Substitutions in a minibinder against a response regulatory domain

The target was a response regulatory domain-containing protein from an Omnitrophica bacterium.

Target sequence: MTAQSDERRSGAQHDILAVSKDEPWLHFAKKILRKSDHVEILKNLNEIPALIEKGMRFDVLMISSELIPSKIKELEEVLAVAKADRVWALEEPHDEHQRINNKHLKKDLGVEVTDRPENSKAMRRVLKMIFNSEE

Starting binder sequence: SELEDLFYDSEVDQYLMNQYFLQALATDDPRKKERLISYMKDTLRVFEETLERFRREGADPEKIRSDEEFIRKLRGQIRIVE

Predicted complex (target, then binder):
């Protein structure tokens, strides 16, 4: 990992860790992302430490909101292990899953929240917002 | 290229609309079903915008005809689950 990270350009190439059980949108997110972006997909937050121990590092962590722990301290532990520069939660509207309040995610933990993208246009909008990429 | 991006977007949206339809048929939760129908409608609108861009950019006529047929299919599928 260390050898591969030294040539990256800000804003043009990202290491992305996505944690979600909803595989269809992640499969197509990979198709929309540029070849230079590196994407790892996990179905459980508890798999993150193993990737970090292998020396993997991530600029962006995306988490489906249904996987976010209900307790702030538990999420803090995940974030401390992952050490991503930017953390985003992808929320399903009208989801019955209980989670940490969105205001607390942003204020207390620096976790941005946005709706889970439902189509290609929404996916490009979310990726652009996360990465500050050119139009 | 722009055409290449349009092909990826088109492929993504076709797959997603099919998945939303199947999930809408399968669920007995009316709130989830309403959400999936909304996703189908929104995604179809995006797919139609992409098709219009295909026409402006001079995409293969066979791709355009295939997309027009897919739109008719999806409109029928939306009526089935509404």
């Amino acid at each position: 990992m260390t050898a591969q990270s030294d040539e990256r350009r800000s804003g043009a190439q990202h290491d992305i860790l996505a944690v979600s059980k909803d595989e269809p949108w992640l499969h197509f997110a990979k198709k929309i992302l540029r070849k230079s972006d590196h994407v790892e997909i996990l179905k459980n937050l508890n798999e993150i430490p193993a990737l970090i121990e292998k020396g993997m590092r991530f600029d962006v962590l995306m988490i489906s909101s249904e996987l976010i722990p209900s307790k702030i301290k538990e999420l803090e532990e995940v974030l401390a292990v992952a050490k991503a520069d930017r953390v985003w939660a992808l929320e399903e509207p009208h989801d019955e899953h209980q989670r940490i309040n969105n205001k607390h995610l942003k204020k207390d933990l620096g976790v941005e929240v946005t709706d889970r993208p439902e189509n290609s246009k929404a996916m490009r909008r979310v990726l652009k917002m996360i990465f500050n990429s050119e139009e | 290229s722009e055409l290449e991006d349009l092909f990826y977007d088109s492929e993504v949206d076709q797959y997603l609309m099919n998945q939303y339809f199947l999930q809408a048929l399968a669920t007995d939760d009316p709130r989830k079903k309403e959400r999936l129908i909304s996703y189908m409608k929104d995604t179809l609108r995006v797919f139609e915008e992409t098709l219009e861009r295909f026409r402006r950019e001079g995409a293969d006529p066979e791709k355009i005809r295939s997309d027009e047929e897919f739109i008719r299919k999806l409109r029928g599928q939306i009526r089935i689950v509404e």

All structures and outcomes described here were predicted by computation, and none was measured.

The first candidate put tryptophan in place of the binder's Tyr20, a first-helix residue that hydrogen-bonded to the backbone of target Glu118. Predicted binding was far weaker, and the binder could not be placed reliably on the target. The missing hydroxyl or the larger ring may have been costly in this starting sequence.

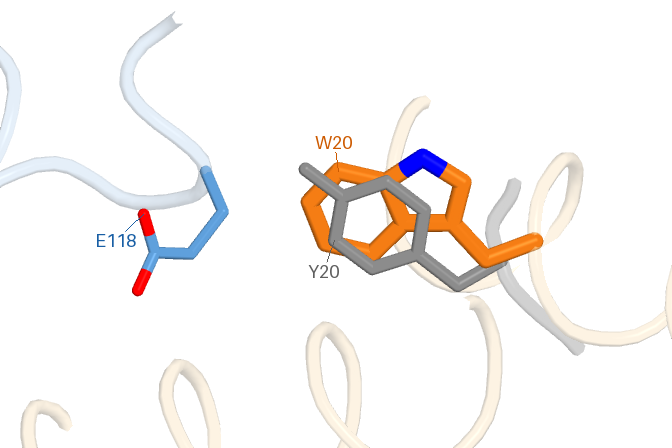
Tryptophan in place of Tyr20, overlaid on the earlier pose near target Glu118, with the old side chain gray, the new one orange and the target blue. In every panel, a dashed line is a polar contact in that particular model; the discussion ignores those that don't recur across predictions.

The second candidate had aspartate in place of Tyr8, tyrosine in place of Asp13, isoleucine in place of Tyr15 and arginine in place of Tyr20. On the target, the original residues respectively grazed Lys31, hydrogen-bonded to Ser120, lay against Pro24 and Phe28, and bonded to the Glu118 backbone. It scored below the starting design. The binder sat differently, with Tyr13 against target Phe28 and Asn119, Ile15 on Pro24, and Arg20 paired with Glu92 and Glu118. These salt bridges apparently did not repay the loss of the original arrangement.

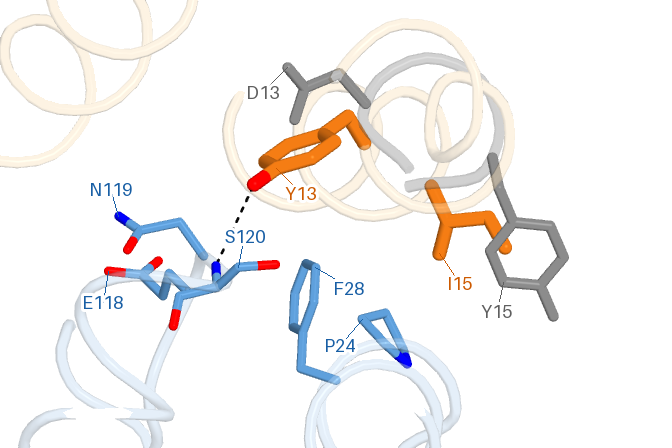
Tyrosine in place of Asp13 and isoleucine in place of Tyr15, near target Pro24, Phe28, Asn119 and Ser120.

Phenylalanine in place of Tyr20, the partner of target Glu118, came next, together with leucine in place of Glu49, which formed a salt bridge from the second helix to target Lys121. The pair was predicted to be strongly deleterious. No dependable complex emerged, and either lost polar contact could have contributed.

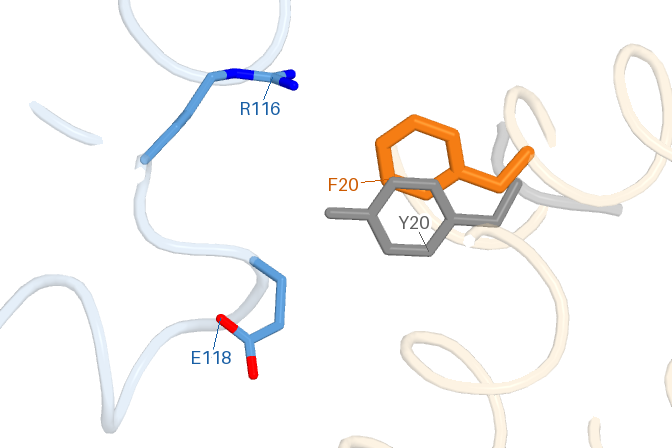
Phenylalanine in place of Tyr20, overlaid on the earlier pose near target Arg116 and Glu118.

The fourth candidate carried phenylalanine in place of Tyr39, a second-helix residue that hydrogen-bonded to target Glu92 and rested on Glu118. This was predicted to be neutral and was not kept. The new ring touched target Pro93 and Glu118, suggesting that the hydroxyl was dispensable.

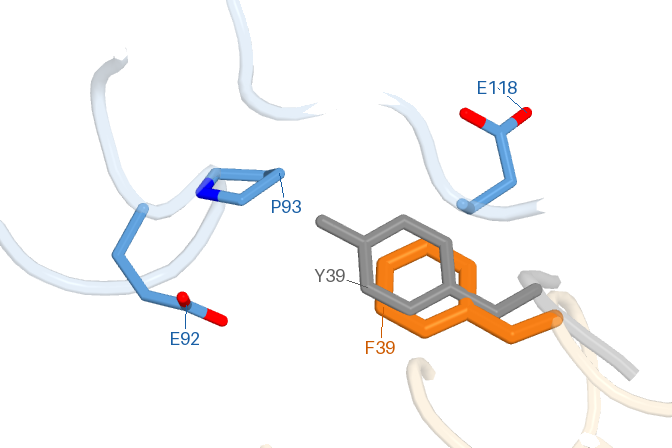
Phenylalanine in place of Tyr39, with target Glu92, Pro93 and Glu118.

Leucine was then tried in place of Asp13, which reached from the first helix to hydrogen-bond with both the backbone and side chain of target Ser120. The substitution was predicted to weaken binding greatly. The binder's position became uncertain, probably because leucine, although similar in size, could not accept those anchoring bonds.

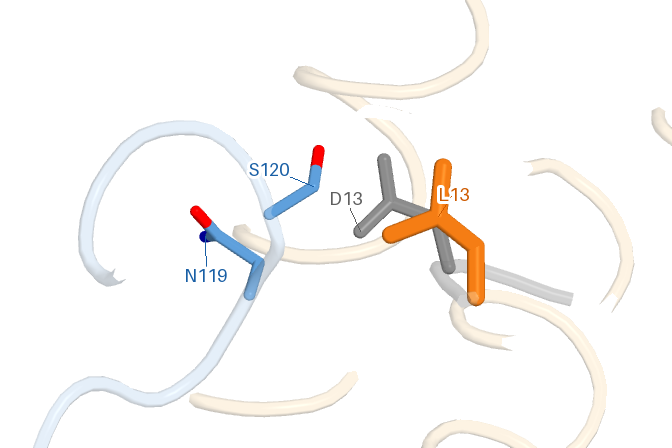
Leucine in place of Asp13, overlaid on the earlier pose near target Asn119 and Ser120.

The sixth candidate combined leucine in place of Asp5, methionine in place of Asp9, tryptophan in place of Tyr20 and lysine in place of Arg35. Target Arg124 had brushed the first aspartate and paired with the second, while the tyrosine bonded to target Glu118 and the arginine paired with Glu92. It scored far below the starting design and gave no trustworthy pose. The tryptophan had done likewise alone, so the other substitutions could not be judged.

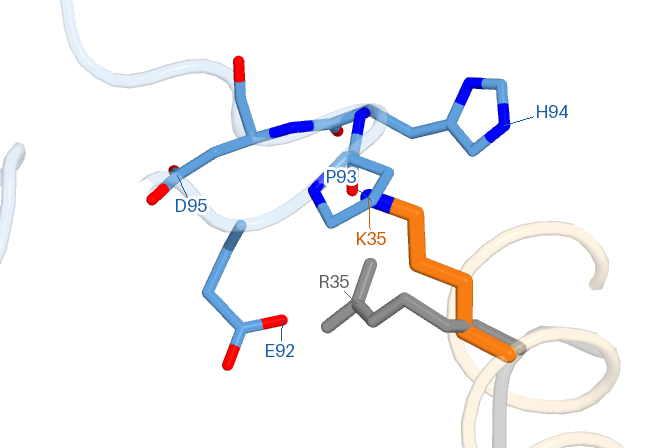
Lysine in place of Arg35, overlaid on the earlier pose near target Glu92, Pro93, His94 and Asp95.

Another candidate put histidine in place of Asp9, leucine in place of Tyr15, arginine in place of Asp42 and serine in place of Val46. Their target neighbors had been, in order, Arg124, Pro24 with Phe28, the like-charged Glu118, and Asn119 with Lys121. Predicted binding was much weaker, with no reliable geometry. Any relief of repulsion was perhaps outweighed by losing a salt bridge and nonpolar surface.

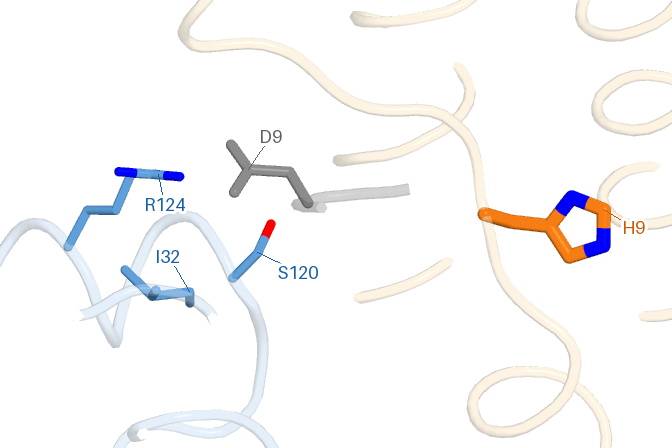
Histidine in place of Asp9, overlaid on the earlier pose near target Ile32, Ser120 and Arg124.

The eighth candidate had serine in place of Asp9, asparagine in place of Leu16, threonine in place of Arg31 and lysine in place of Asp42. The old side chains respectively paired with target Arg124, touched Asn119, paired with Glu96 and lay near Glu118. The set was predicted to diminish binding sharply, leaving the starting sequence as the best design so far. No clear docking was found. Lost salt bridges and a polar group at position 16 were both plausible causes.

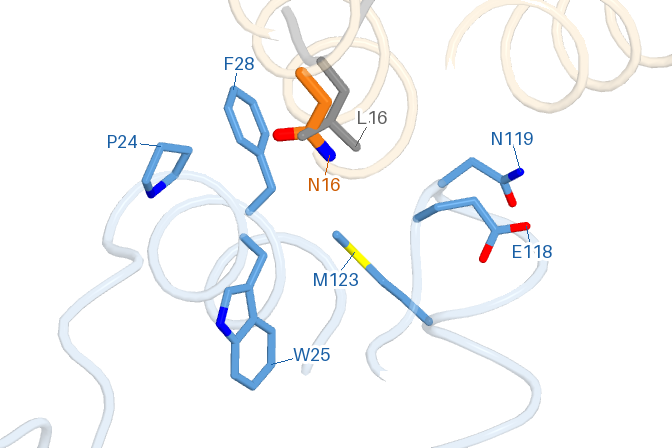
Asparagine in place of Leu16, overlaid on the earlier pose near target Pro24, Trp25, Phe28 and Asn119.

Arginine in place of Glu34 reversed a second-helix charge that had no lasting contact with the target. It was predicted to be beneficial and was carried forward. The arginine found no regular partner either, so the contacts did not explain the gain.

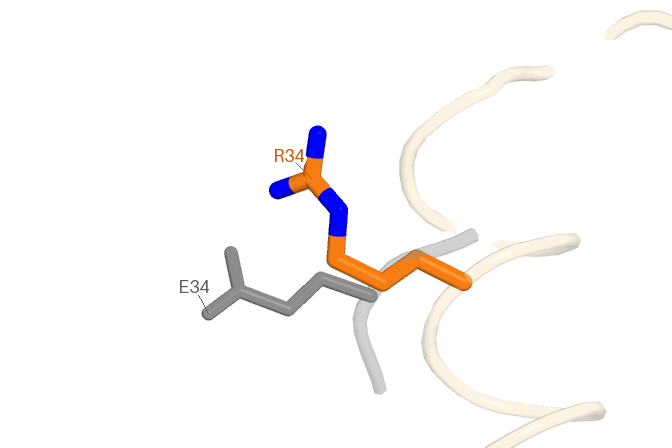
Arginine in place of Glu34, with no target residue near enough to draw.

The tenth candidate added alanine in place of Val12, which lay against target Phe28 and Lys31, and lysine in place of Tyr39, which met target Glu92 and Glu118. Predicted binding was stronger, and this became the best design so far. Ala12 still touched target Phe28, while Lys39 formed salt bridges with both glutamates despite the nearby target Arg116. The binder's Asp42 also no longer sat close to target Glu118. Better charge matching was a likely reason, although the two substitutions were not separated.

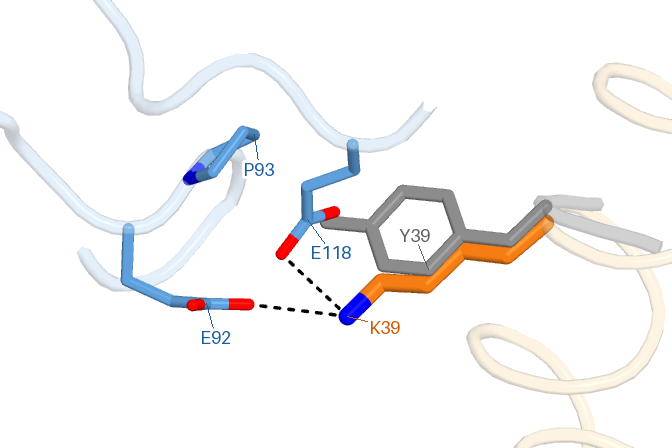
Lysine in place of Tyr39, with target Glu92, Pro93 and Glu118.

Glutamate was next put in place of both Arg45 and Arg53, second-helix residues without persistent target contacts. The candidate scored level with the best design so far and was set aside. Neither glutamate engaged the target, consistent with positions outside the interface.

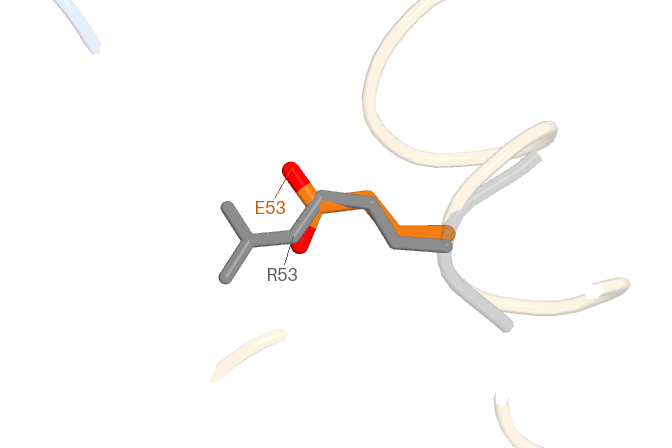
Glutamate in place of Arg53, with no target residue near enough to draw.

The twelfth candidate had serine in place of Asp9, the salt-bridge partner of target Arg124, and tryptophan in place of Tyr20, still bonded to the target's Glu118 backbone. The pair was predicted to be neutral and was not adopted. Ser9 hydrogen-bonded to target Arg124, Trp20 leaned on Glu118, and the binder's Leu16 reached target Pro24. Tryptophan had been very costly earlier; perhaps the intervening substitutions, or the accompanying serine, made it tolerable.

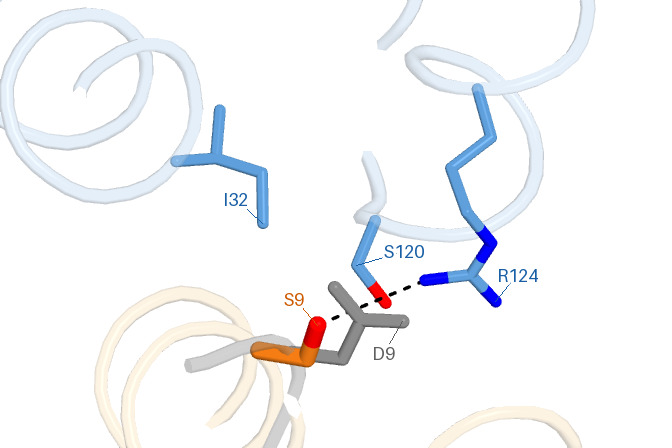
Serine in place of Asp9, with target Ile32, Ser120 and Arg124.

Phenylalanine in place of Tyr20, now alone, removed the hydroxyl that bonded to target Glu118. Predicted binding was essentially unchanged, and tyrosine stayed. The ring rested against Glu118, and the binder's Val46 gained contact with target Asn119. In this background, aromatic packing seemed sufficient.

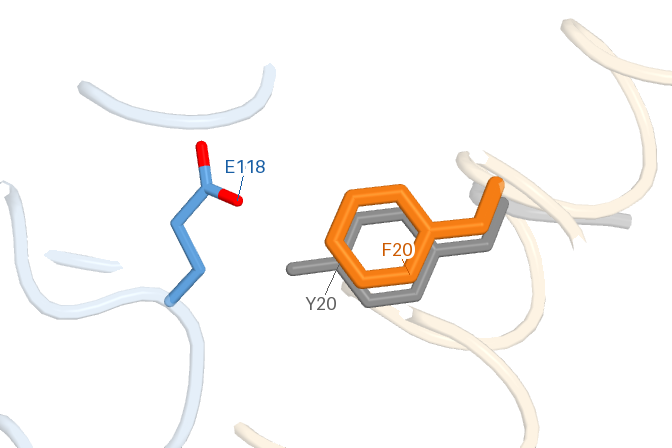
Phenylalanine in place of Tyr20, with target Glu118.

The fourteenth candidate put glutamate in place of Tyr8, which by then lay against target Lys35. It also changed three residues lacking stable target contacts, with glutamate in place of Arg45 and, in the third helix, glutamate in place of Asp67 and leucine in place of Val81. The combination was predicted to boost binding, and all four were kept. Target Lys35 now formed salt bridges with the binder's Glu8 and Asp9 and a backbone hydrogen bond with Asp5. Ala12 gained target Lys31, while Tyr15 lost target Phe28 and Tyr20 lost its bond to the Glu118 backbone. The acidic cluster around Lys35 offered a likely explanation, though no candidate isolated it.

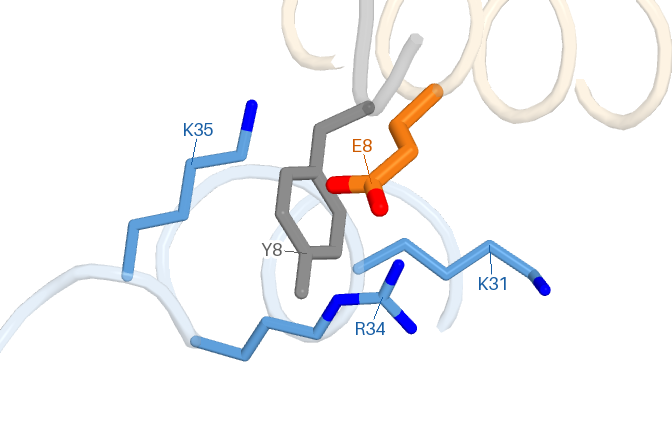
Glutamate in place of Tyr8, with target Lys31, Arg34 and Lys35.

Tyrosine in place of Arg35 and methionine in place of Lys39 altered binder residues that now rested on target His94 and Glu118, respectively. The candidate scored about even with the best design so far and was not retained. Tyr35 touched target Pro93 and His94 and hydrogen-bonded to Glu118, against which Met39 also lay. These contacts may have offset the removal of two positive charges.

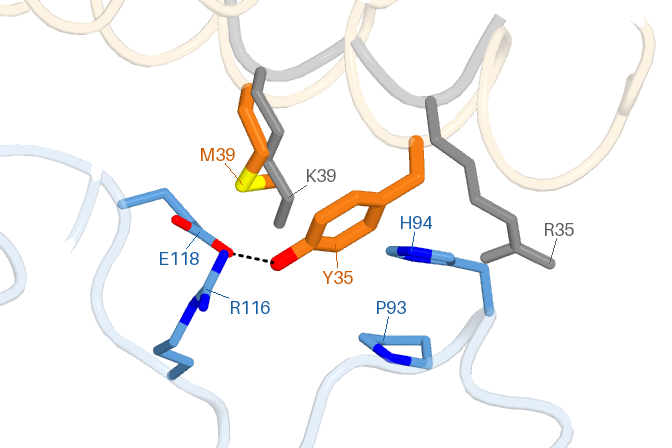
Tyrosine in place of Arg35 and methionine in place of Lys39, with target Pro93, His94, Arg116 and Glu118.

The sixteenth candidate carried histidine in place of Thr43, a second-helix residue that sat against target Asn119 and hydrogen-bonded to it. It scored far below the best design so far. Histidine still touched Asn119 but bonded to the target's Glu118 backbone instead, and the binder's Val46 lost target Lys121. The bulkier ring probably disturbed a close fit.

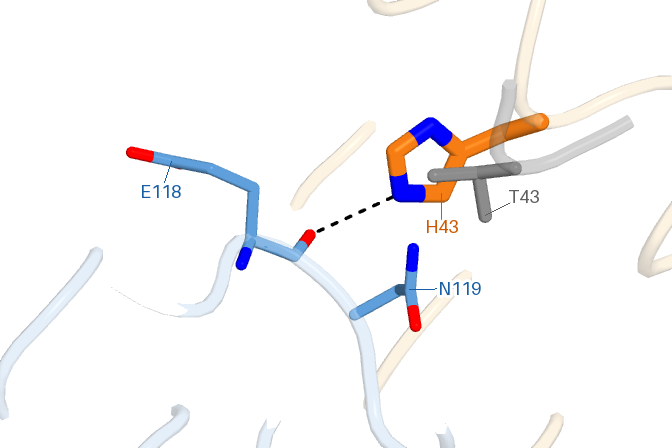
Histidine in place of Thr43, with target Glu118 and Asn119.

Glutamine in place of Glu49 removed the charge that paired with target Lys121. The substitution was predicted to be neutral, and glutamate remained. A hydrogen bond to the same lysine apparently served about as well as the salt bridge.

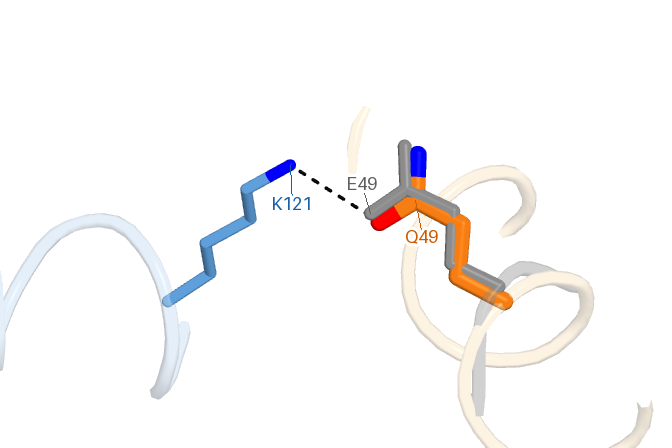
Glutamine in place of Glu49, with target Lys121.

The eighteenth candidate had arginine in place of Glu8, valine in place of Ala12, methionine in place of Arg35 and lysine in place of Glu49. The glutamates had paired with target Lys35 and Lys121, the alanine touched Phe28, Lys31 and Ile32, and the arginine met His94. Predicted binding was about the same, and none was kept. Arg8 had no regular partner, Asp5 and Asp9 lost target Lys35, and Lys49 faced the like-charged Lys121. Val12 kept the alanine's neighbors, Met35 spread over target Glu92, His94 and Asp95, and Tyr20 switched its hydrogen bond from target Glu118 to Asp22. New packing may have compensated, or the salt bridges mattered less than they appeared to.

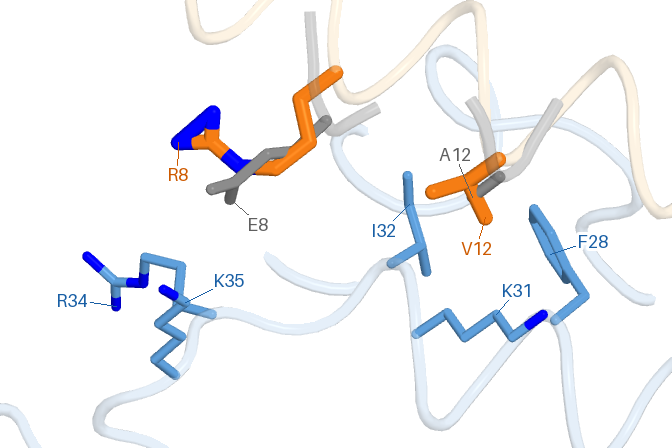
Valine in place of Ala12 and arginine in place of Glu8, with target Phe28, Lys31, Ile32 and Lys35.

The fourteenth candidate was the best overall, scoring far above the start with a confidently predicted interface. It carried Glu8, Ala12, Arg34, Lys39, Glu45, Glu67 and Leu81.

Final binder sequence: SELEDLFEDSEADQYLMNQYFLQALATDDPRKKRRLISKMKDTLEVFEETLERFRREGADPEKIRSEEEFIRKLRGQIRILE

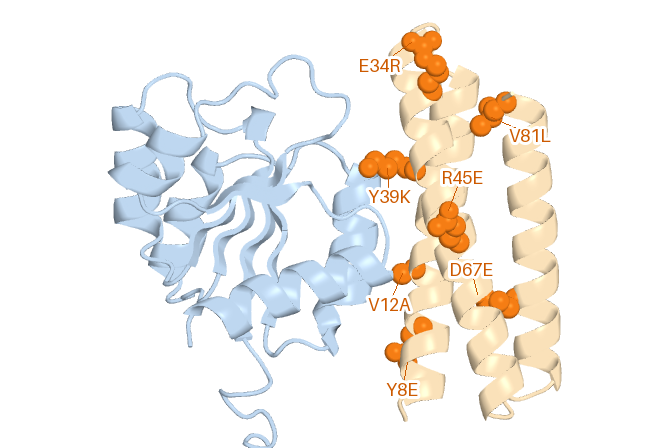
The whole final complex, with the target pale blue, the binder pale orange and side chains that differ from the start as orange spheres.

The predictions favored a binder whose first two helices presented short hydrogen-bonding side chains to target Ser120 and Asn119, namely aspartate at 13 and threonine at 43. Leucine at the former and histidine at the latter were the clearest things to avoid. Alongside these, a small nonpolar residue at 12, Tyr15 and Leu16 covered the target helix from Pro24 to Ile32, and Val46 met target Lys121, although none was tested alone.

Around that center, the favored design placed acids at binder positions 8 and 9 near target Lys35 and Arg124, lysine at 39 beside Glu118, and glutamate at 49 beside Lys121. These charges were negotiable, since glutamine served at 49 and the others could be replaced in combination. Arginine at binder position 34 was favored without a steady contact. At position 20, tyrosine was the safest partner for target Glu118, because other aromatic rings were tolerated only after the design had improved elsewhere.